# Shaping a minibinder against a bacterial cupin

We start with a 79-residue minibinder, built from helix and beta strands, that has no settled position on its target, a bacterial cupin. Every structure and outcome here is a model's prediction, untested in the laboratory.

The target: MLGHNMESRLSYLEMEAGAEIPLHHHPHEQGGILLSGRMELTIGDETRVVEPGALYLIPPNVPHRAVAVGGPAVVLDVFSPVREDYAAMTNRYIPSQQ

The starting binder: MYKEIFELLKKSDLDAFLYEKDGEHYLAVVFEDEDGNEYILDLEVDPDEPMRINLKKLTEDEFFDLLDKYNAEVYFLPN

Each step makes substitutions in the working design, the best binder so far, and is compared with it. Only a predicted gain is carried forward.

## 1. L27S + L77V

We first shrink two binder leucines, in the second and fifth strands, neither with a known partner. The result is a predicted loss. The binder still has no dependable placement, so contacts cannot tell us why.

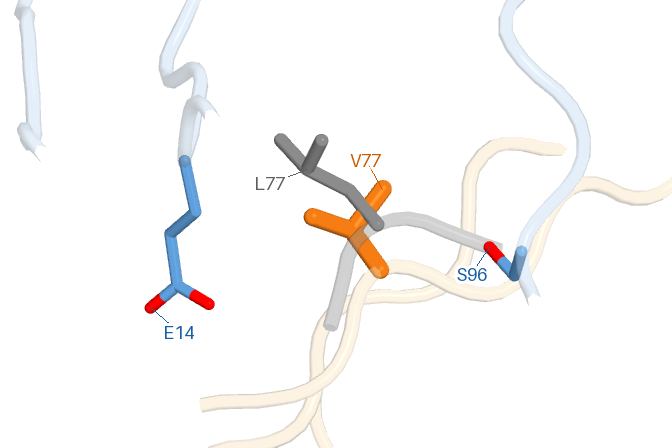
L77V near target Glu14 and Ser96, with the old binder laid onto the new pose, the old side chain gray, the new orange and target residues blue. In every panel, a dashed line is a polar contact in that particular model; the text goes by what most predictions agree on, which may be fewer bonds.

## 2. L18I + Y39F

Binder Leu18, in the first strand, is swapped for its isomer, and Tyr39, in the third, gives up its hydroxyl. Neither has assigned contacts. This too is a predicted loss, and the pose stays too uncertain to explain it.

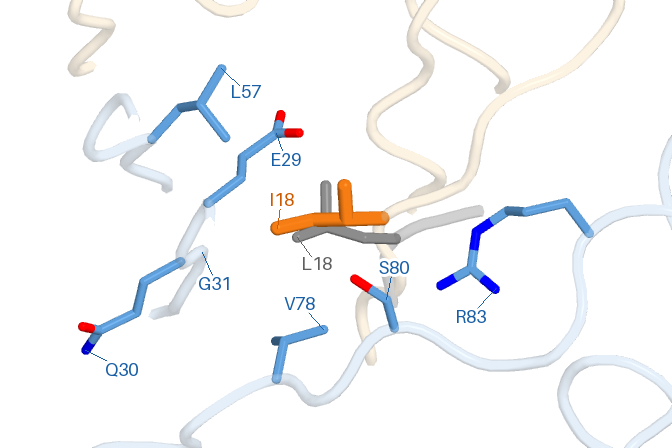
L18I with target Glu29, Gln30, Leu57 and Val78.

## 3. L14N

Next, a polar amide replaces a binder loop leucine whose partners are unknown. The prediction hardly moves, and the binder remains unplaced.

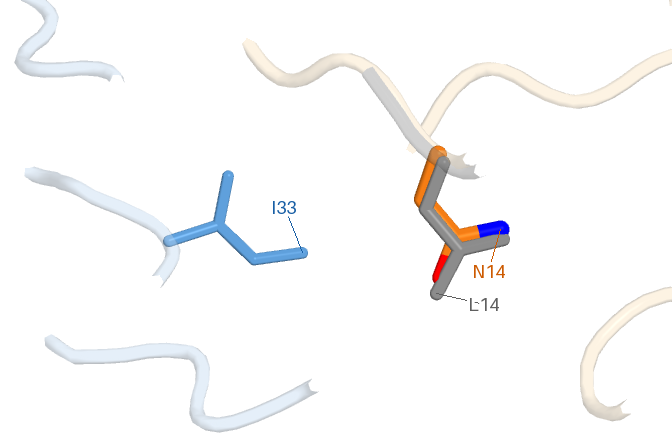
L14N beside target Ile33.

## 4. D48F + I53W

Aromatic rings replace binder Asp48, in a loop, and Ile53, in the fourth strand, both without established contacts. We see no predicted gain or loss to speak of. Extra hydrophobic bulk here does not settle the pose.

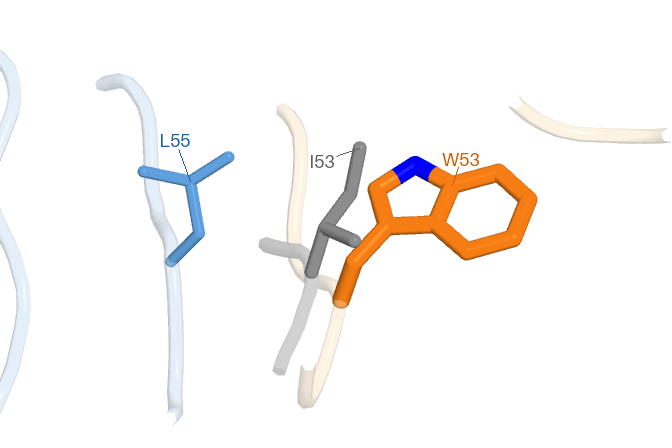
I53W beside target Leu55.

## 5. E20Y + K21N + E38M

Three charged residues in the binder's first and third strands, none with a defined partner, become neutral. A predicted loss follows, with no reliable interface to interpret.

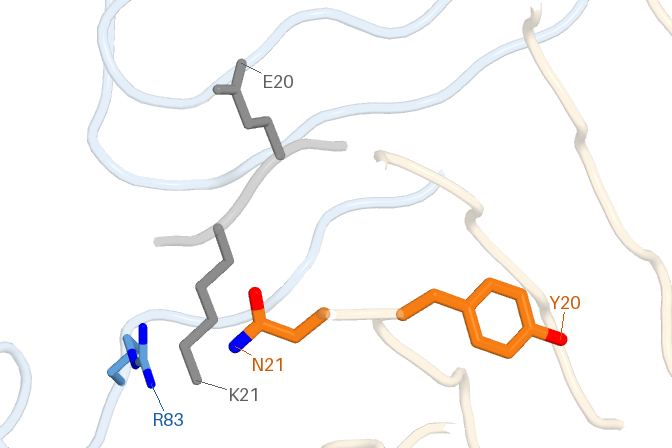
E20Y + K21N near target Arg83, with the old binder laid onto the new pose.

## 6. E4S + D22K

Now we replace two binder acids with no known contacts, one in the first helix and one in a loop. The predicted outcome is essentially level. Ser4 finds no lasting partner, and Lys22 only grazes target Glu84, probably too lightly for their opposite charges to matter.

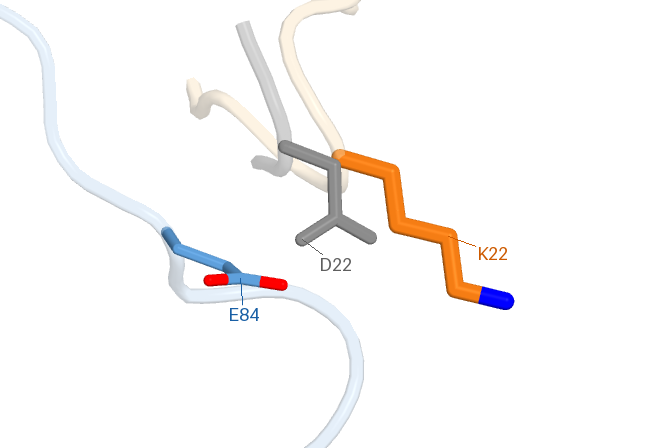
D22K beside target Glu84.

## 7. Y39F + Y75W

Y39F returns, with a larger ring at position 75 in the binder's fifth strand. Neither tyrosine has an identified partner. The pair gives a predicted loss, unexplained because the pose is unresolved. The starting sequence is still our working design.

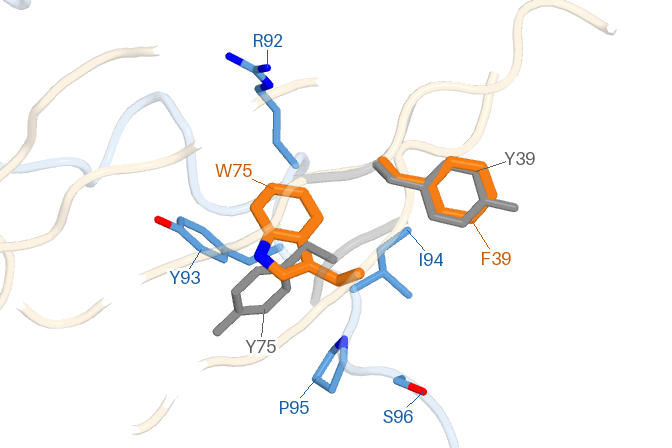
Y75W + Y39F near target Arg92 through Ser96, with the old binder laid onto the new pose.

## 8. A16P

Binder Ala16, in the first strand and without defined contacts, becomes proline. The predicted gain is large, and this becomes the working design.

The binder now has a definite position, with Pro16 nestled against target Leu10, Ile33, Leu76 and Val78. Proline is unusual in a strand, since it lacks a backbone NH. Here its compact ring plausibly fills a hydrophobic patch while stiffening the binder's backbone.

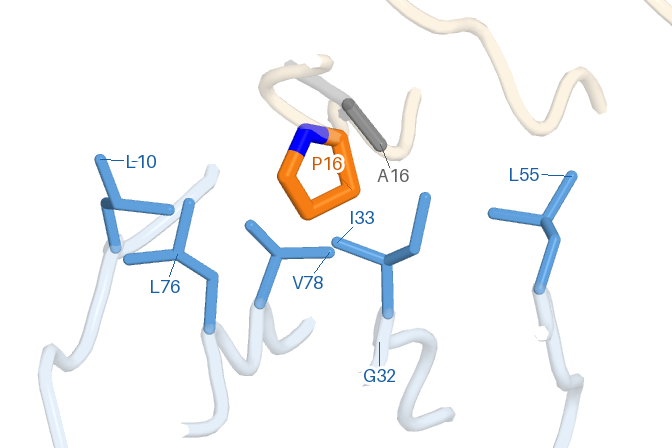
A16P among target Leu10, Ile33, Leu76 and Val78.

## 9. D13I + M51V + R52M

Binder Asp13 sits in a loop, without steady contact. In the fourth strand, Met51 lies along target Leu55, Tyr56 and Leu57. Arg52 leans on target Ile43, hydrogen-bonds to the backbone of Leu41 and Glu46, and forms a salt bridge with Glu46, but crowds the like-charged Arg48.

Together the substitutions bring a predicted gain, and we keep all three. Ile13 finds no partner, while Val51 touches just target Leu57, preserving their backbone hydrogen bond. Met52 rests against target Leu41, Ile43, Glu46 and Arg48, with a backbone hydrogen bond to Arg48. Relief of repulsion may outweigh the lost salt bridge, though no substitution is isolated.

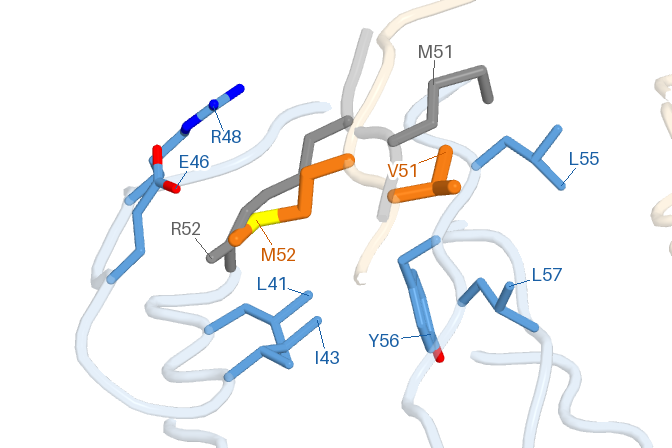
R52M + M51V with target Leu41, Ile43, Glu46, Arg48 and Leu57.

## 10. V29A

We trim binder Val29, which rests on target Leu55 from the second strand. Little changes in the prediction, and valine stays. Alanine leaves Leu55 and only brushes target Ile33, so that valine contact seems to contribute little.

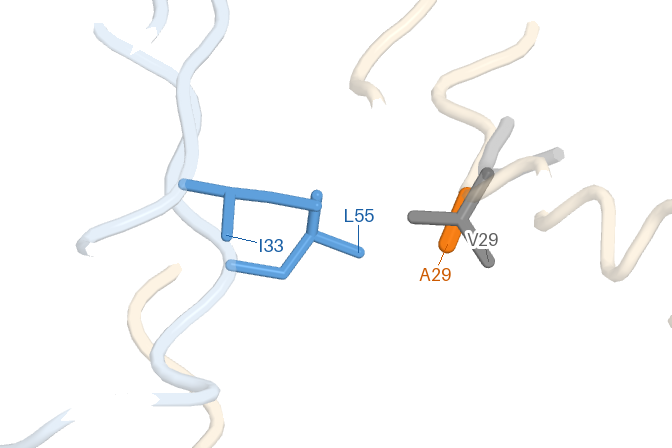
V29A with target Ile33 and Leu55.

## 11. P16M + E32R + L55E

Binder Pro16 currently covers target Gly32, Ile33, Leu76 and Val78, while Glu32 has no steady partner. The binder's Leu55, in a loop, meets the target's own Leu55 and shares a backbone hydrogen bond with target Gly53.

This is a large predicted loss. Met16 keeps proline's partners and adds target Asp77, but Arg32 engages nothing and Glu55 loses its hold. The pose shifts, pulling binder Leu27 and Val29 off target Leu55. A charge facing that hydrophobic residue is one plausible cause, and losing proline's rigidity is another.

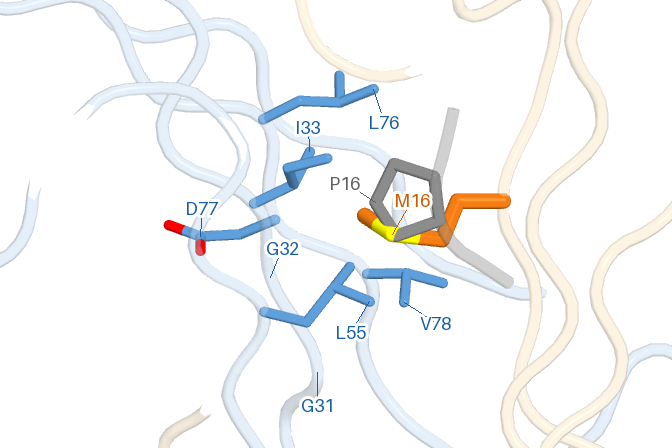
P16M with target Gly32, Ile33, Leu76, Asp77 and Val78.

## 12. M1F + L18Q + E38R

Binder Met1 and Glu38 have no steady contacts, whereas Leu18 spans target Glu29 to Gly31 and Val78 to Ser80. The combination produces a large predicted loss, and the binder no longer docks reliably. Leu18 alone was at the interface, so a polar amide against target Val78 and Phe79 is the leading suspect.

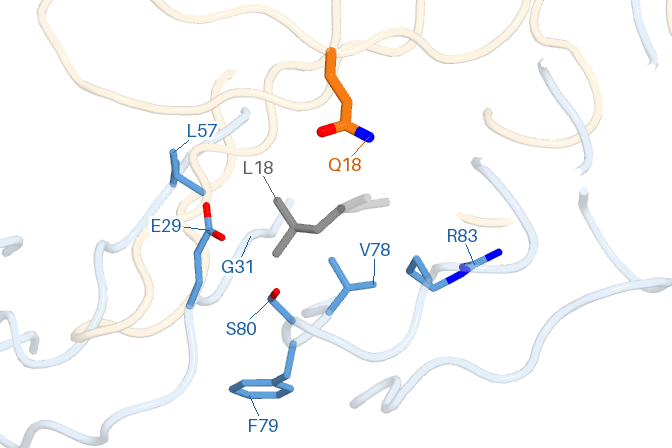
L18Q near target Glu29, Val78 and Phe79, with the variant laid onto the earlier design's pose.

## 13. D15V + N54Q

Binder Asp15, in the first strand, just skims target Leu76. Asn54, in the fourth, lies against target Gly53 and Ala54 and hydrogen-bonds to the backbone of Glu51 and Pro52.

We get a predicted gain, and both join the working design. Val15 sits firmly on target Leu76, a more natural neighbor for valine than for an acid. The longer Gln54 reaches target Val50 and keeps the bond to Glu51, giving up its other partners. Either new hydrophobic contact could be responsible.

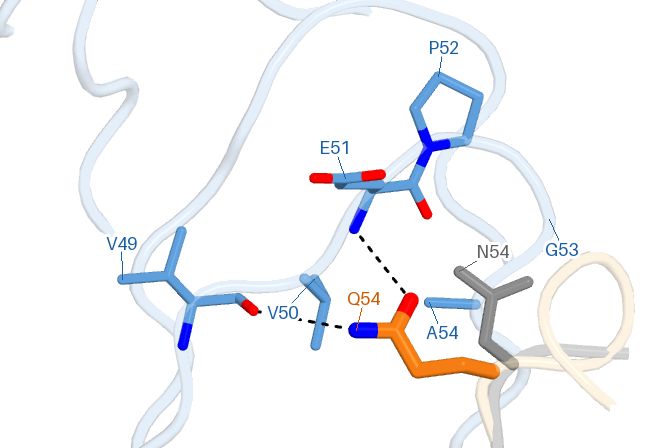
N54Q along target Val49 through Ala54.

## 14. L27F + M52F + Q54N

Binder Leu27 touches target Leu55, and Met52 lies across target Leu41, Ile43, Glu46, Arg48 and Val50. Both become phenylalanine, while Gln54, on target Val50, reverts to asparagine.

The outcome is a predicted loss. Phe27 adds target Gly31, Tyr56 and Leu57, Phe52 loses Glu46, and Asn54 recovers its former partners. Binder Leu18 also slips off target Phe79. The rings may crowd the interface, although the reversion could contribute.

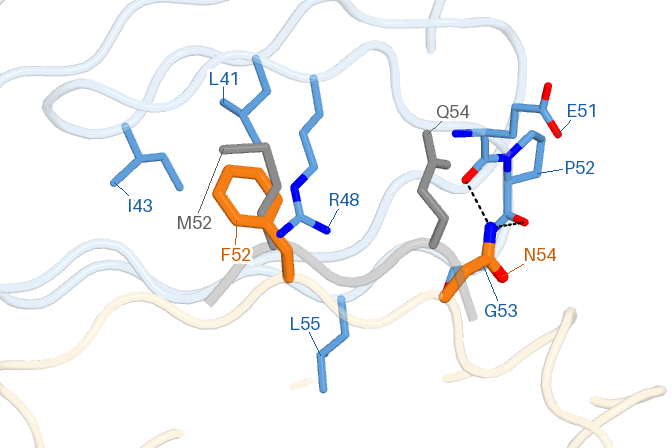
M52F + Q54N with target Leu41, Ile43, Arg48, Glu51 and Pro52.

## 15. L14Y + M52F + L55Y

Rings now replace binder Leu14, which touches target Ile33, Met52 on its patch around target Ile43, and Leu55, which holds target Gly53 and Leu55. The predicted loss is large.

Tyr14 keeps target Ile33 and gains a hydrogen bond to the Gly53 backbone. But Phe52 loses target Ile43 and Glu46, and Tyr55 only skims its partners, its backbone bond gone. The bulk probably disturbs the pairing between the two backbones.

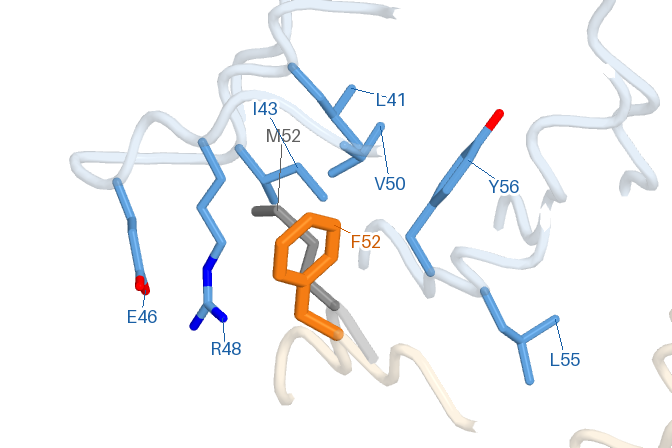
M52F with target Leu41, Ile43, Glu46, Arg48 and Val50.

## 16. P16V + F17Y + M52Y

We vary binder Pro16 and Met52 on their respective hydrophobic patches, along with Phe17, which lightly touches target Ser8 and Val78. Here we have a predicted loss.

Val16 no longer reaches target Leu76 or Val78, and Tyr17 only brushes Val78. Tyr52 trades target Leu41, Ile43 and Glu46 for Ala54. Both patches are less well covered, which likely explains the result.

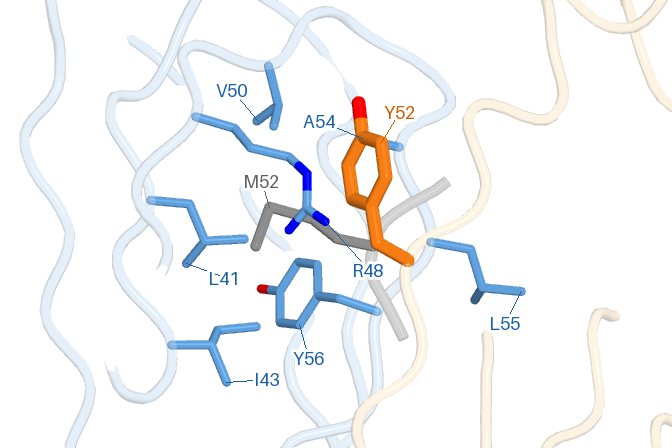
M52Y with target Leu41, Ile43, Arg48, Val50 and Ala54.

## 17. K57E

Binder Lys57, in a loop, forms a salt bridge with target Glu51, and we reverse its charge. The prediction is about even, so lysine remains. Glu57 makes only glancing contact with Glu51. The bridge is apparently worth little, as is common where water competes for the charges.

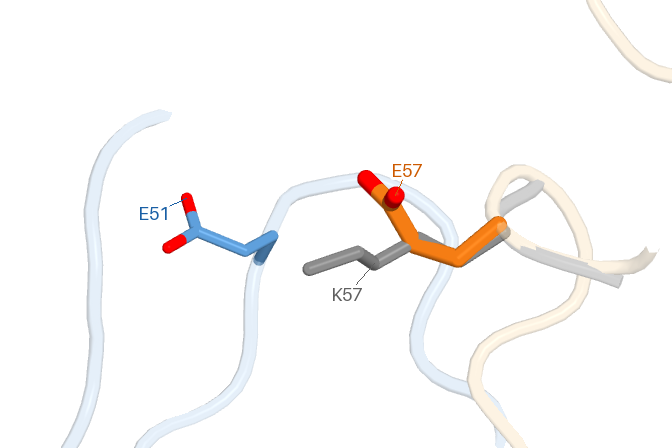
K57E beside target Glu51.

## 18. L18F + L27F + K56M

Binder Leu18 contacts target Glu29, Gln30, Val78 and Phe79, with a backbone hydrogen bond to Ser8. Leu27 meets target Leu55, and the loop residue Lys56 touches target Gly53.

These substitutions yield a predicted loss. Met56 keeps its contact, and both rings reach more of the target, including Gly31. However, the bond to Ser8 disappears and binder Pro16 leaves target Gly32. Larger side chains may be propping the surfaces apart.

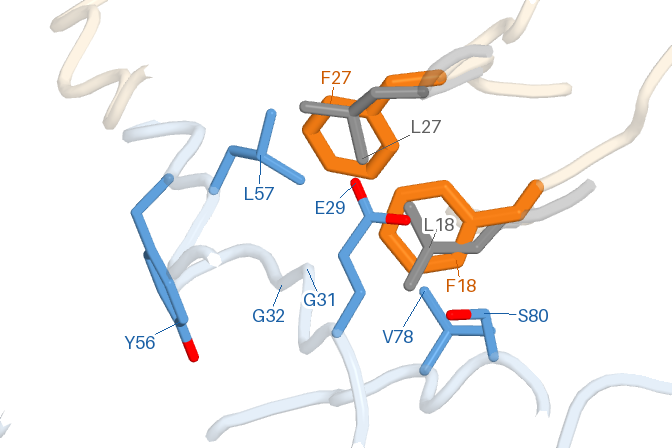
L18F + L27F with target Glu29, Gly31, Tyr56, Leu57 and Val78.

## 19. P16K + L18Y + V51I

Binder Pro16 and Leu18, which both touch target Val78, become lysine and tyrosine. Val51, paired with target Leu57, grows to isoleucine. A large predicted loss results, and the pose becomes uncertain. A charge on the hydrophobic patch and a bulky ring beside it are likelier causes than the modest change at 51.

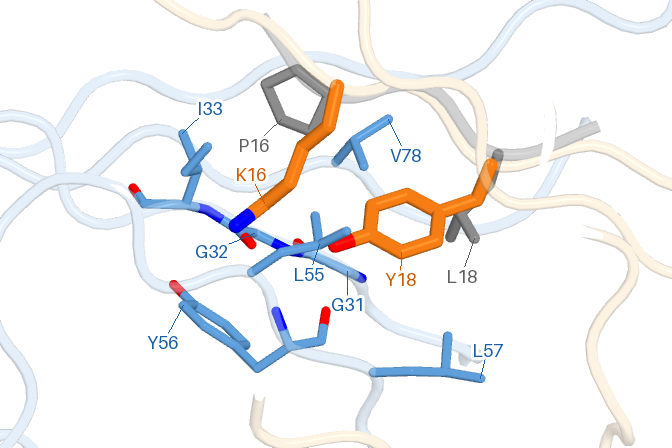
L18Y + P16K near target Gly31, Ile33 and Val78, with the variant laid onto the earlier design's pose.

## What this target wants

The best design comes from step 13 and carries D13I + D15V + A16P + M51V + R52M + N54Q. It has a confidently modelled interface and a large predicted gain over the start.

Its sequence: MYKEIFELLKKSILVPFLYEKDGEHYLAVVFEDEDGNEYILDLEVDPDEPVMIQLKKLTEDEFFDLLDKYNAEVYFLPN

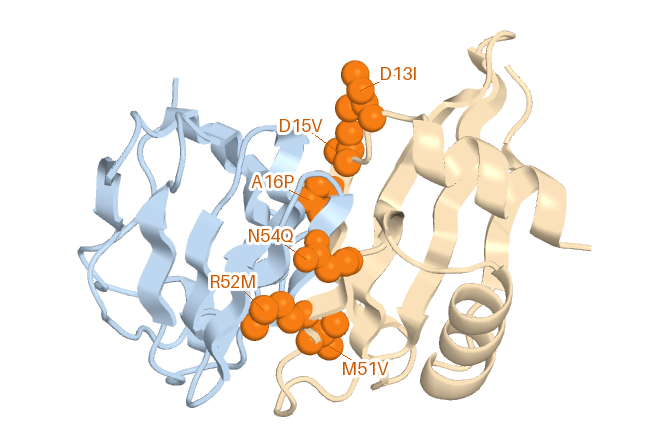
The final complex, with the target pale blue, the binder pale orange and side chains that differ from the start as orange spheres.

The predictions favor compact hydrophobic side chains on the binder's first strand: Val15 against target Leu76, Pro16 against Ile33, Leu76 and Val78, and Leu18 against Val78 and Phe79. Proline has the firmest support, since its gain came from a lone substitution.

They also favor backbone pairing along the fourth strand and the following loop, where binder Val51, Ile53 and Leu55 bond to target Leu57, Leu55 and Gly53, respectively. Between them, a flexible, uncharged Met52 suits the surface around target Ile43 and Arg48, and Gln54 reaches target Val50 and Glu51.

Binder Val29 and the Lys57 salt bridge appear dispensable. The predictions disfavor charged or polar side chains at binder positions 16, 18 and 55, and aromatic rings at 18, 27, 52 and 55, though all were tried only in combination. On this surface, a close fit seems to count for more than added bulk.